Q: The target is a hydrolase from Bacteroidia: MIIAVDFDGTIVQHRFPKIGKELPFATLTLKKLQEDGHRLILWTYRTGKLLDEAVQFCESKGVSFYAINKSFPEEKFDENAPRKIHADLFIDDRNVGGLPDWGEIFQMIREMSGK

The starting nanobody, numbered sequentially along its chain, is: ELQLVESGGGLVQAGGSLTVSCAASGFTLSSYQVGWSRQAPGKERELVAYIFSDGTTAYEDTVKGRFTISRDNAKNTLYLQMNSLKPEDTAMYYCARTDSKNPYLLYWGQGTQVTVSG

Co-folded model of the target and the binder:
């Protein structure tokens, strides 16, 4: 699956513009999802230097994004294209039901992918 | 009352092996995602391995292939088998459990010291 993941409040505690404390098991779970063949998109309000810092934080933990605030790496801005990125799943602390713990997120994704 | 009690730490020579244990009480270990973290002197605590409720395992890159997480559901005990130990593995080792209702919370034990010499 292609999975869009927010950063502040989802991977780390929300301390914007600073990087908060990592949520329990967040990056290790994301890394395992990548190992299982899922592609991760970083879907965040962060831009510029603040975005670079978030990407570097995740890379230091072994998490590499397929695309950042885009549906795919080669996507170019097009004002006539949909603003919403194309992904199979969105992980965000502002989901209507809230954010499950990262272990539960993993189990839900396993069930969705038939593994 | 929830308790996590680590044991089995000690002094071991580089290249050696050691198993640390975590006895859990107040909850069923296999119903949660549980793991091991470590904190070396002057460093931040880092999660190194965990086992999901379905038995799937995940490892931090620096320990993958050397460390094995497992659990014994009958004893309600979590294990970390550490092989090919290096001086950089020297740390206080903690077992940890997630909170099912609050994704920001992690419960920790008191830890067990592992010291790798040489």
């Amino acid at each position: 699956m292609i999975i869009a993941v927010d950063f502040d409040g989802t991977i780390v505690q929300h301390r914007f513009p600073k990087i908060g404390k990592e949520l329990p098991f967040a990056t290790l779970t994301l890394k395992k999802l990548q190992e299982d063949g899922h592609r991760l998109i970083l879907w965040t309000y962060r831009t510029g230097k603040l975005l670079d810092e978030a990407v570097q934080f995740c890379e230091s933990k072994g998490v590499s994004f397929y695309a950042i605030n885009k549906s795919f790496p080669e996507e170019k801005f097009d004002e006539n294209a949909p603003r919403k990125i194309h992904a199979d799943l969105f992980i965000d602390d502002r989901n209507v039901g809230g954010l499950p713990d990262w272990g539960e997120i993993f189990q839900m994704i396993r069930e969705m992918s038939g593994k | 009352e929830l308790q996590l009690v680590e044991s089995g730490g000690g002094l071991v020579q580089a290249g050696g092996s050691l198993t640390v244990s975590c006895a859990a009480s107040g909850f069923t270990l296999s119903s949660y995602q549980v793991g091991w973290s470590r904190q070396a002197p002057g460093k931040e605590r880092e999660l190194v391995a965990y086992i999901f409720s379905d038995g799937t395992t995940a490892y931090e890159d620096t320990v993958k292939g050397r460390f094995t997480i497992s659990r014994d559901n009958a004893k309600n005990t979590l294990y970390l088998q550490m092989n090919s130990l290096k001086p950089e593995d020297t740390a206080m080792y903690y077992c940890a459990r997630t909170d099912s209702k609050n994704p920001y919370l992690l419960y920790w034990g008191q830890g067990t010291q592992v010291t790798v010499s040489g």

A: All structures and binding outcomes here are predicted from computer-generated models, not measured.

Q: Do the nanobody substitutions Y50R, F52L and L106F together improve, impair or maintain binding?

A: They likely impair it severely. Beforehand, Y50 in CDR2 rests on target F25, F52 on target G103 and F106, and L106 in CDR3 on target P24 and F25. The variant cannot be placed reliably. Bringing a charge onto this nonpolar surface may be costly, but the three effects cannot be separated.

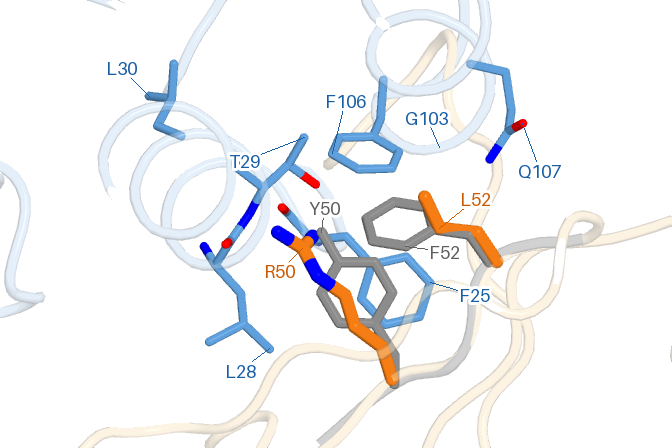
Y50R and F52L are overlaid on the earlier pose, with old side chains gray, new ones orange, and target residues including F25, G103 and F106 blue. In every panel, a dashed line is a polar contact in that particular model; only those that persist from model to model count as bonds in the text.

Q: What happens to binding with A58L?

A: It likely goes down. The CDR2 alanine touches target K32, and leucine keeps that contact while also reaching target L28. The contacts do not explain the decline.

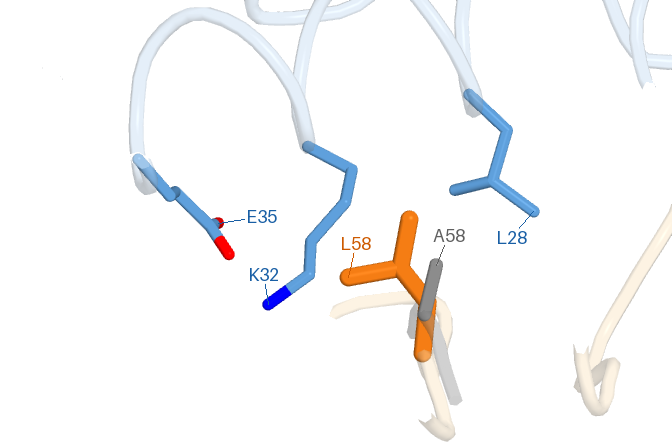
A58L is shown with target L28, K32 and E35.

Q: Is F52T predicted to improve on the working design, still the starting sequence?

A: No, it is a large step backward. The ring of F52 lies against target G103 and F106, whereas threonine yields no dependable binding pose. A small polar side chain probably cannot cover that patch of helix.

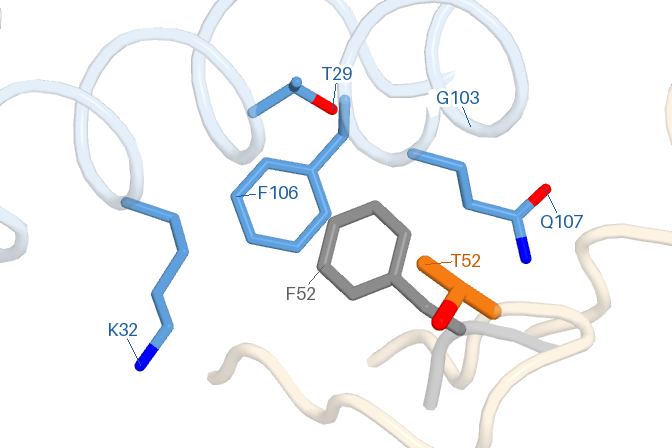
F52T is shown with target T29, G103 and F106.

Q: Do F52Y and S100G improve, impair or maintain binding?

A: They likely improve it, and both enter the working design. Tyrosine preserves the ring contacts with target G103 and F106 and adds a hydrogen bond to target T29. In CDR3, S100 only grazes target D101, while glycine hydrogen-bonds to it through the backbone, perhaps because the loop can settle closer. Binder T98 also gains a hydrogen bond to that aspartate. Either substitution, or both, could account for the gain.

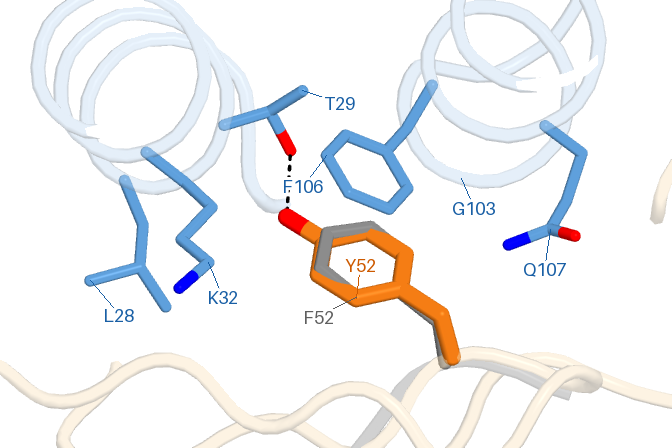
F52Y appears among target T29, K32, G103 and F106.

Q: What happens to binding with S53R?

A: It likely goes up, so R53 is carried forward. The CDR2 serine hardly reaches target Q107. Arginine is long enough to lie along that glutamine and form a salt bridge with target E104, which plausibly explains the benefit.

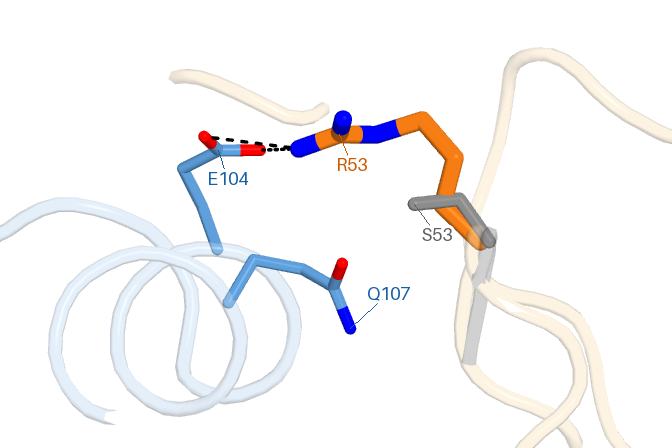
S53R is shown with target E104 and Q107.

Q: Is the design with R53I and T56I predicted to beat the working design?

A: No, it falls far behind. I53 loses the salt bridge to target E104 and scarcely meets target Q107. I56 still touches target F106 and R110 but lacks threonine's hydrogen bond to the arginine. The missing salt bridge is a plausible cause, though it is not isolated here.

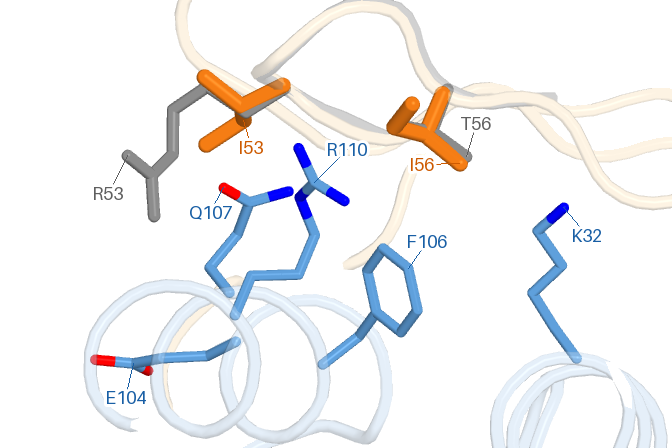
R53I and T56I appear with target E104, F106, Q107 and R110.

Q: Do D54K and Y104F strengthen, weaken or preserve binding?

A: They likely weaken it. D54 in CDR2 hydrogen-bonds to target Q107 and pairs with the positive charge of target R110, and lysine trades those bonds for a salt bridge to target E111. In CDR3, F104 stays against target Q13 and L23 but, lacking the hydroxyl, loses the hydrogen bond to the backbone of target G9. The new bridge apparently does not repay the losses.

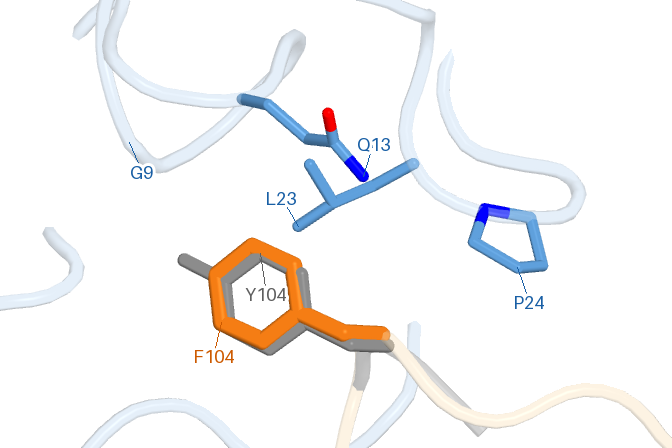
Y104F is shown with target G9, Q13, L23 and P24.

Q: How does binding respond to S31R, V34M and T56S?

A: It likely rises, and all three join the working design. CDR1 positions 31 and 34 have no consistent target contact before or after. S56 keeps threonine's contact with target F106 but gives up the hydrogen bond to target R110.

New hydrogen bonds appear nearby, from binder Y50 to the backbone of target G103, and from the backbones of binder T57 and Y59 to target K32 and K31, respectively. The smaller serine may let CDR2 sit better, although the CDR1 substitutions could contribute indirectly.

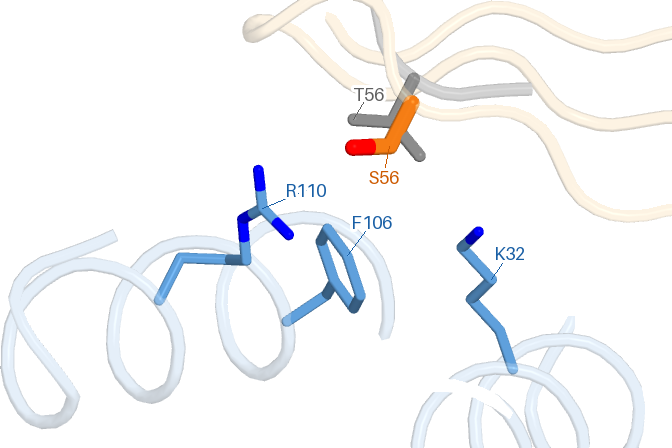
T56S is shown with target K32, F106 and R110.

Q: Are R53G, G100S and P103S together a predicted improvement?

A: No, they are a major setback. G53 offers a backbone hydrogen bond to target Q107 but no salt bridge to target E104. S100 loses glycine's backbone hydrogen bonds to target D101. P103 nestles against target L23, L99, P100 and D101, of which serine retains only L99. Weakening CDR2 and CDR3 at once may explain the size of the drop.

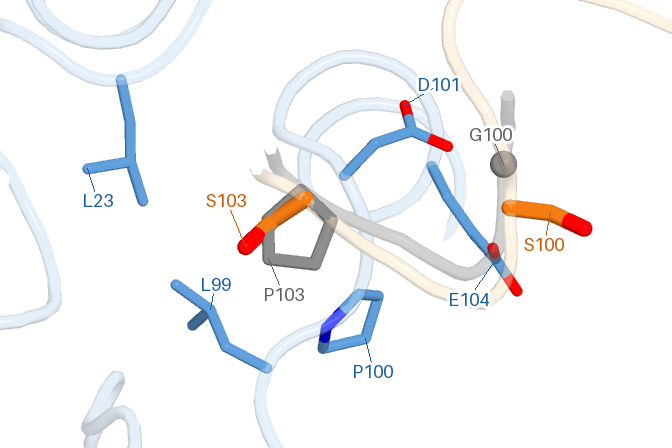
G100S and P103S appear with target L23, L99, P100 and D101.

Q: Does Y59V improve, impair or maintain binding?

A: It likely maintains it, and the working design keeps Y59. The backbone hydrogen bond to target K31 disappears, and valine only brushes target L28, which binder E60 now contacts. Neither that bond nor the tyrosine ring seems essential.

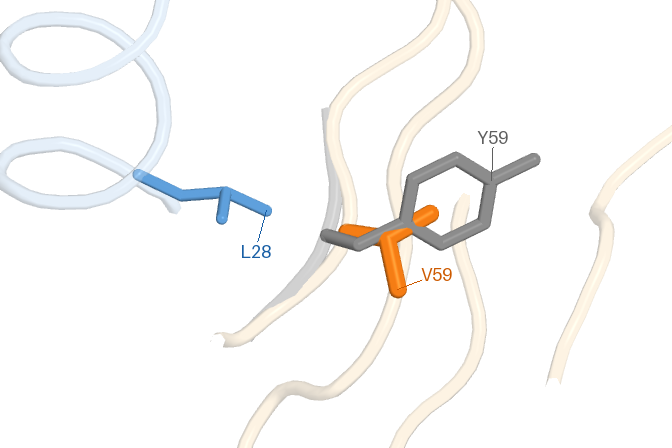
Y59V is shown beside target L28.

Q: What happens to binding with R53G, G100I and K101M?

A: It likely drops sharply. The salt bridge from R53 to target E104 goes again, and I100 loses glycine's backbone bonds to target D101, as does neighboring binder D99 its own. Binder K101 only skims the target, and methionine makes no lasting contact. Both serine and isoleucine at 100 touch only lightly, suggesting that a side chain there holds the loop away, though its cost alone is unknown.

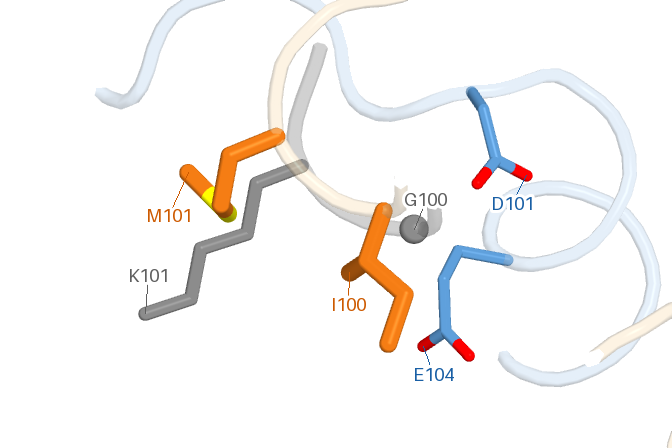
G100I and K101M appear with target D101 and E104.

Q: Is the design with Y50W and S56N expected to surpass the working design?

A: No, it is a step backward. Tryptophan keeps the contact with target F25 and reaches target L28, but loses tyrosine's packing and hydrogen bond at target G103. N56 touches target F106, as serine does. Binder Y59 and D99 also lose backbone hydrogen bonds, so the larger side chains may shift the fit.

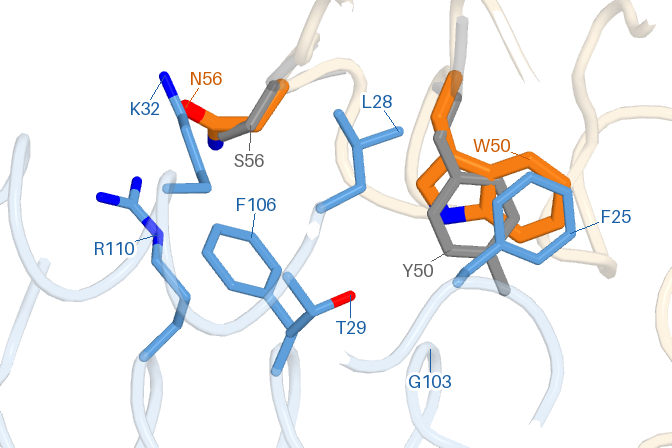
Y50W and S56N appear with target F25, L28, G103 and F106.

Q: Do D54E and Y104D help, harm or preserve binding?

A: They likely harm it greatly. E54 retains the salt bridge to target R110 but not the hydrogen bond to target Q107. D104 gives up tyrosine's packing against target Q13 and L23 and only grazes target P24. Phenylalanine preserves that packing in the earlier, milder setback, so the ring may matter, but both designs also alter position 54.

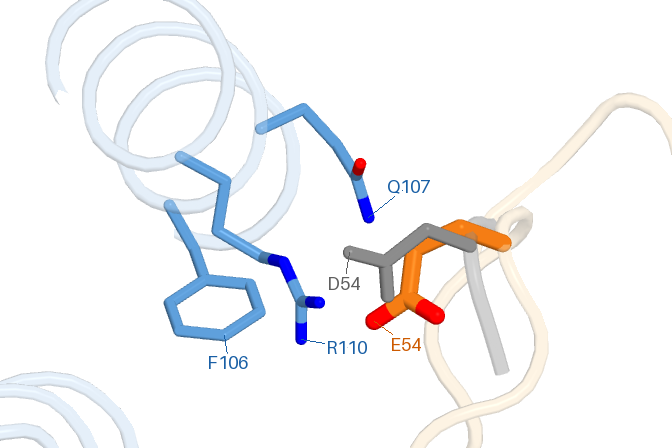
D54E is shown with target F106, Q107 and R110.

Q: What becomes of binding with S56W, Y59D and L106W?

A: It likely falls steeply. In the working design, S56 meets target F106, the Y59 backbone bonds to target K31, and L106 leans on target P24. The variant has no trustworthy pose to compare. Bulky tryptophans may crowd the interface, but no single substitution can be blamed.

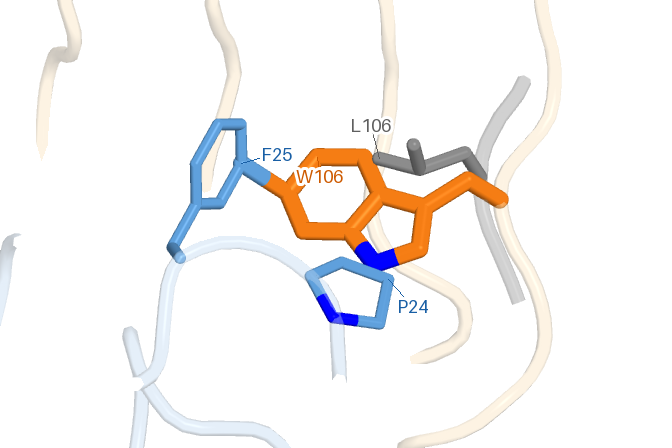
L106W is shown with target P24 and F25.

Q: Is Y50K predicted to improve on the working design?

A: No, it is far worse. Y50 spans target F25 and G103 and hydrogen-bonds to the latter's backbone, while lysine leaves the binding pose uncertain. As with the design containing arginine here, a flexible, charged chain seems a poor replacement for a ring on this nonpolar patch.

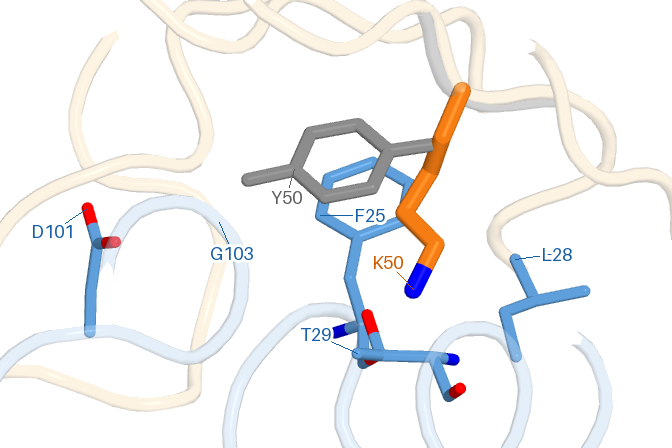
Y50K is overlaid on the earlier pose near target F25, D101 and G103.

Q: Does Y52D improve, impair or maintain binding?

A: It likely impairs it badly. The substitution removes both the ring that covers target G103 and F106 and the hydroxyl that bonds to target T29, and no convincing complex emerges. Like threonine, aspartate is probably too small and polar for this spot.

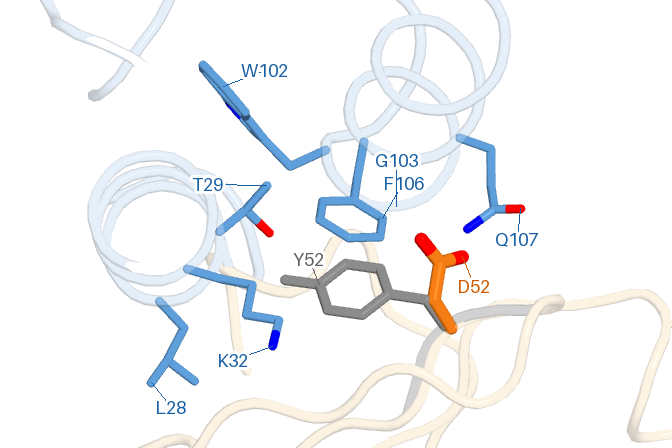
Y52D is overlaid on the earlier pose near target T29, G103 and F106.

Q: What happens to binding with Y50L and Y52N?

A: It likely plunges. Together the tyrosines cover target F25, T29, G103 and F106, and without them the nanobody cannot be positioned with confidence. Both replacements are neutral, which suggests that losing the rings and their hydroxyls is damaging even without an added charge.

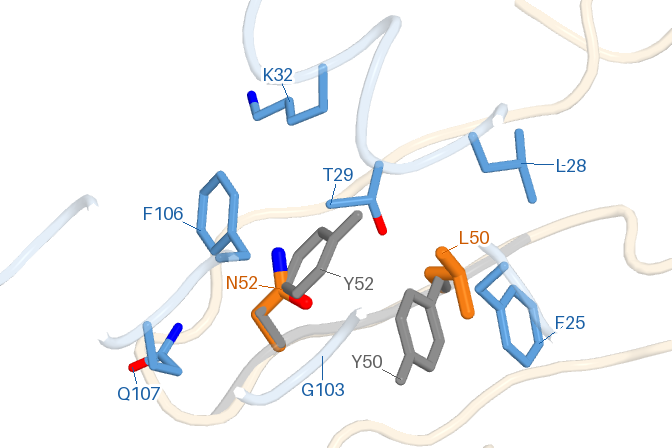
Y50L and Y52N are overlaid on the earlier pose near target F25, T29, G103 and F106.

Q: Which design comes out best overall?

A: The working design carrying S31R, V34M, F52Y, S53R, T56S and S100G, which is predicted to bind far better than the start: ELQLVESGGGLVQAGGSLTVSCAASGFTLSRYQMGWSRQAPGKERELVAYIYRDGSTAYEDTVKGRFTISRDNAKNTLYLQMNSLKPEDTAMYYCARTDGKNPYLLYWGQGTQVTVSG

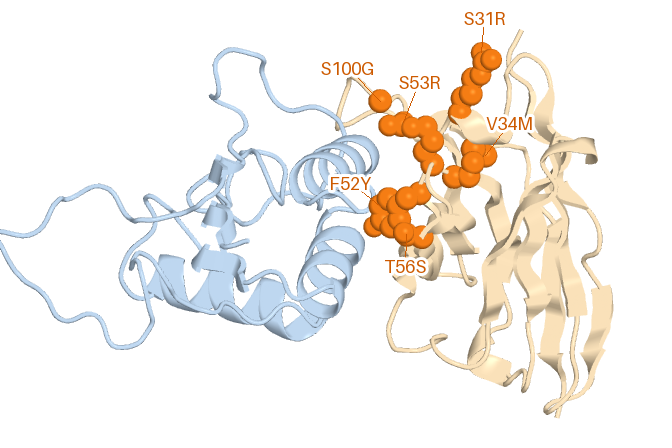
The final complex shows the target in pale blue and the nanobody in pale orange, with side chains that differ from the start as orange spheres.

Q: What does this target want from a binder?

A: The predictions favor aromatic rings at binder positions 50 and 52, over target F25, G103 and F106. The best designs have tyrosine at both, combining packing with hydrogen bonds. Beside them, complementary charges are favored: binder R53 for target E104, and binder D54 for target R110 and neighboring Q107. Framework D61 and K64 form modelled salt bridges with target K31 and E35, though their importance is untested.

With less certainty, since the evidence comes from combined substitutions, the predictions favor a small residue at binder 56, glycine at 100 for backbone bonding to target D101, and proline at 103, a ring at 104 and leucine at 106 to pack against the target's loops. Binder position 59 tolerates valine.

They argue against charged or small polar residues at binder 50 and 52, leucine at 58, and combinations that remove the R53 salt bridge, strip away CDR3 packing or add tryptophan bulk at the interface.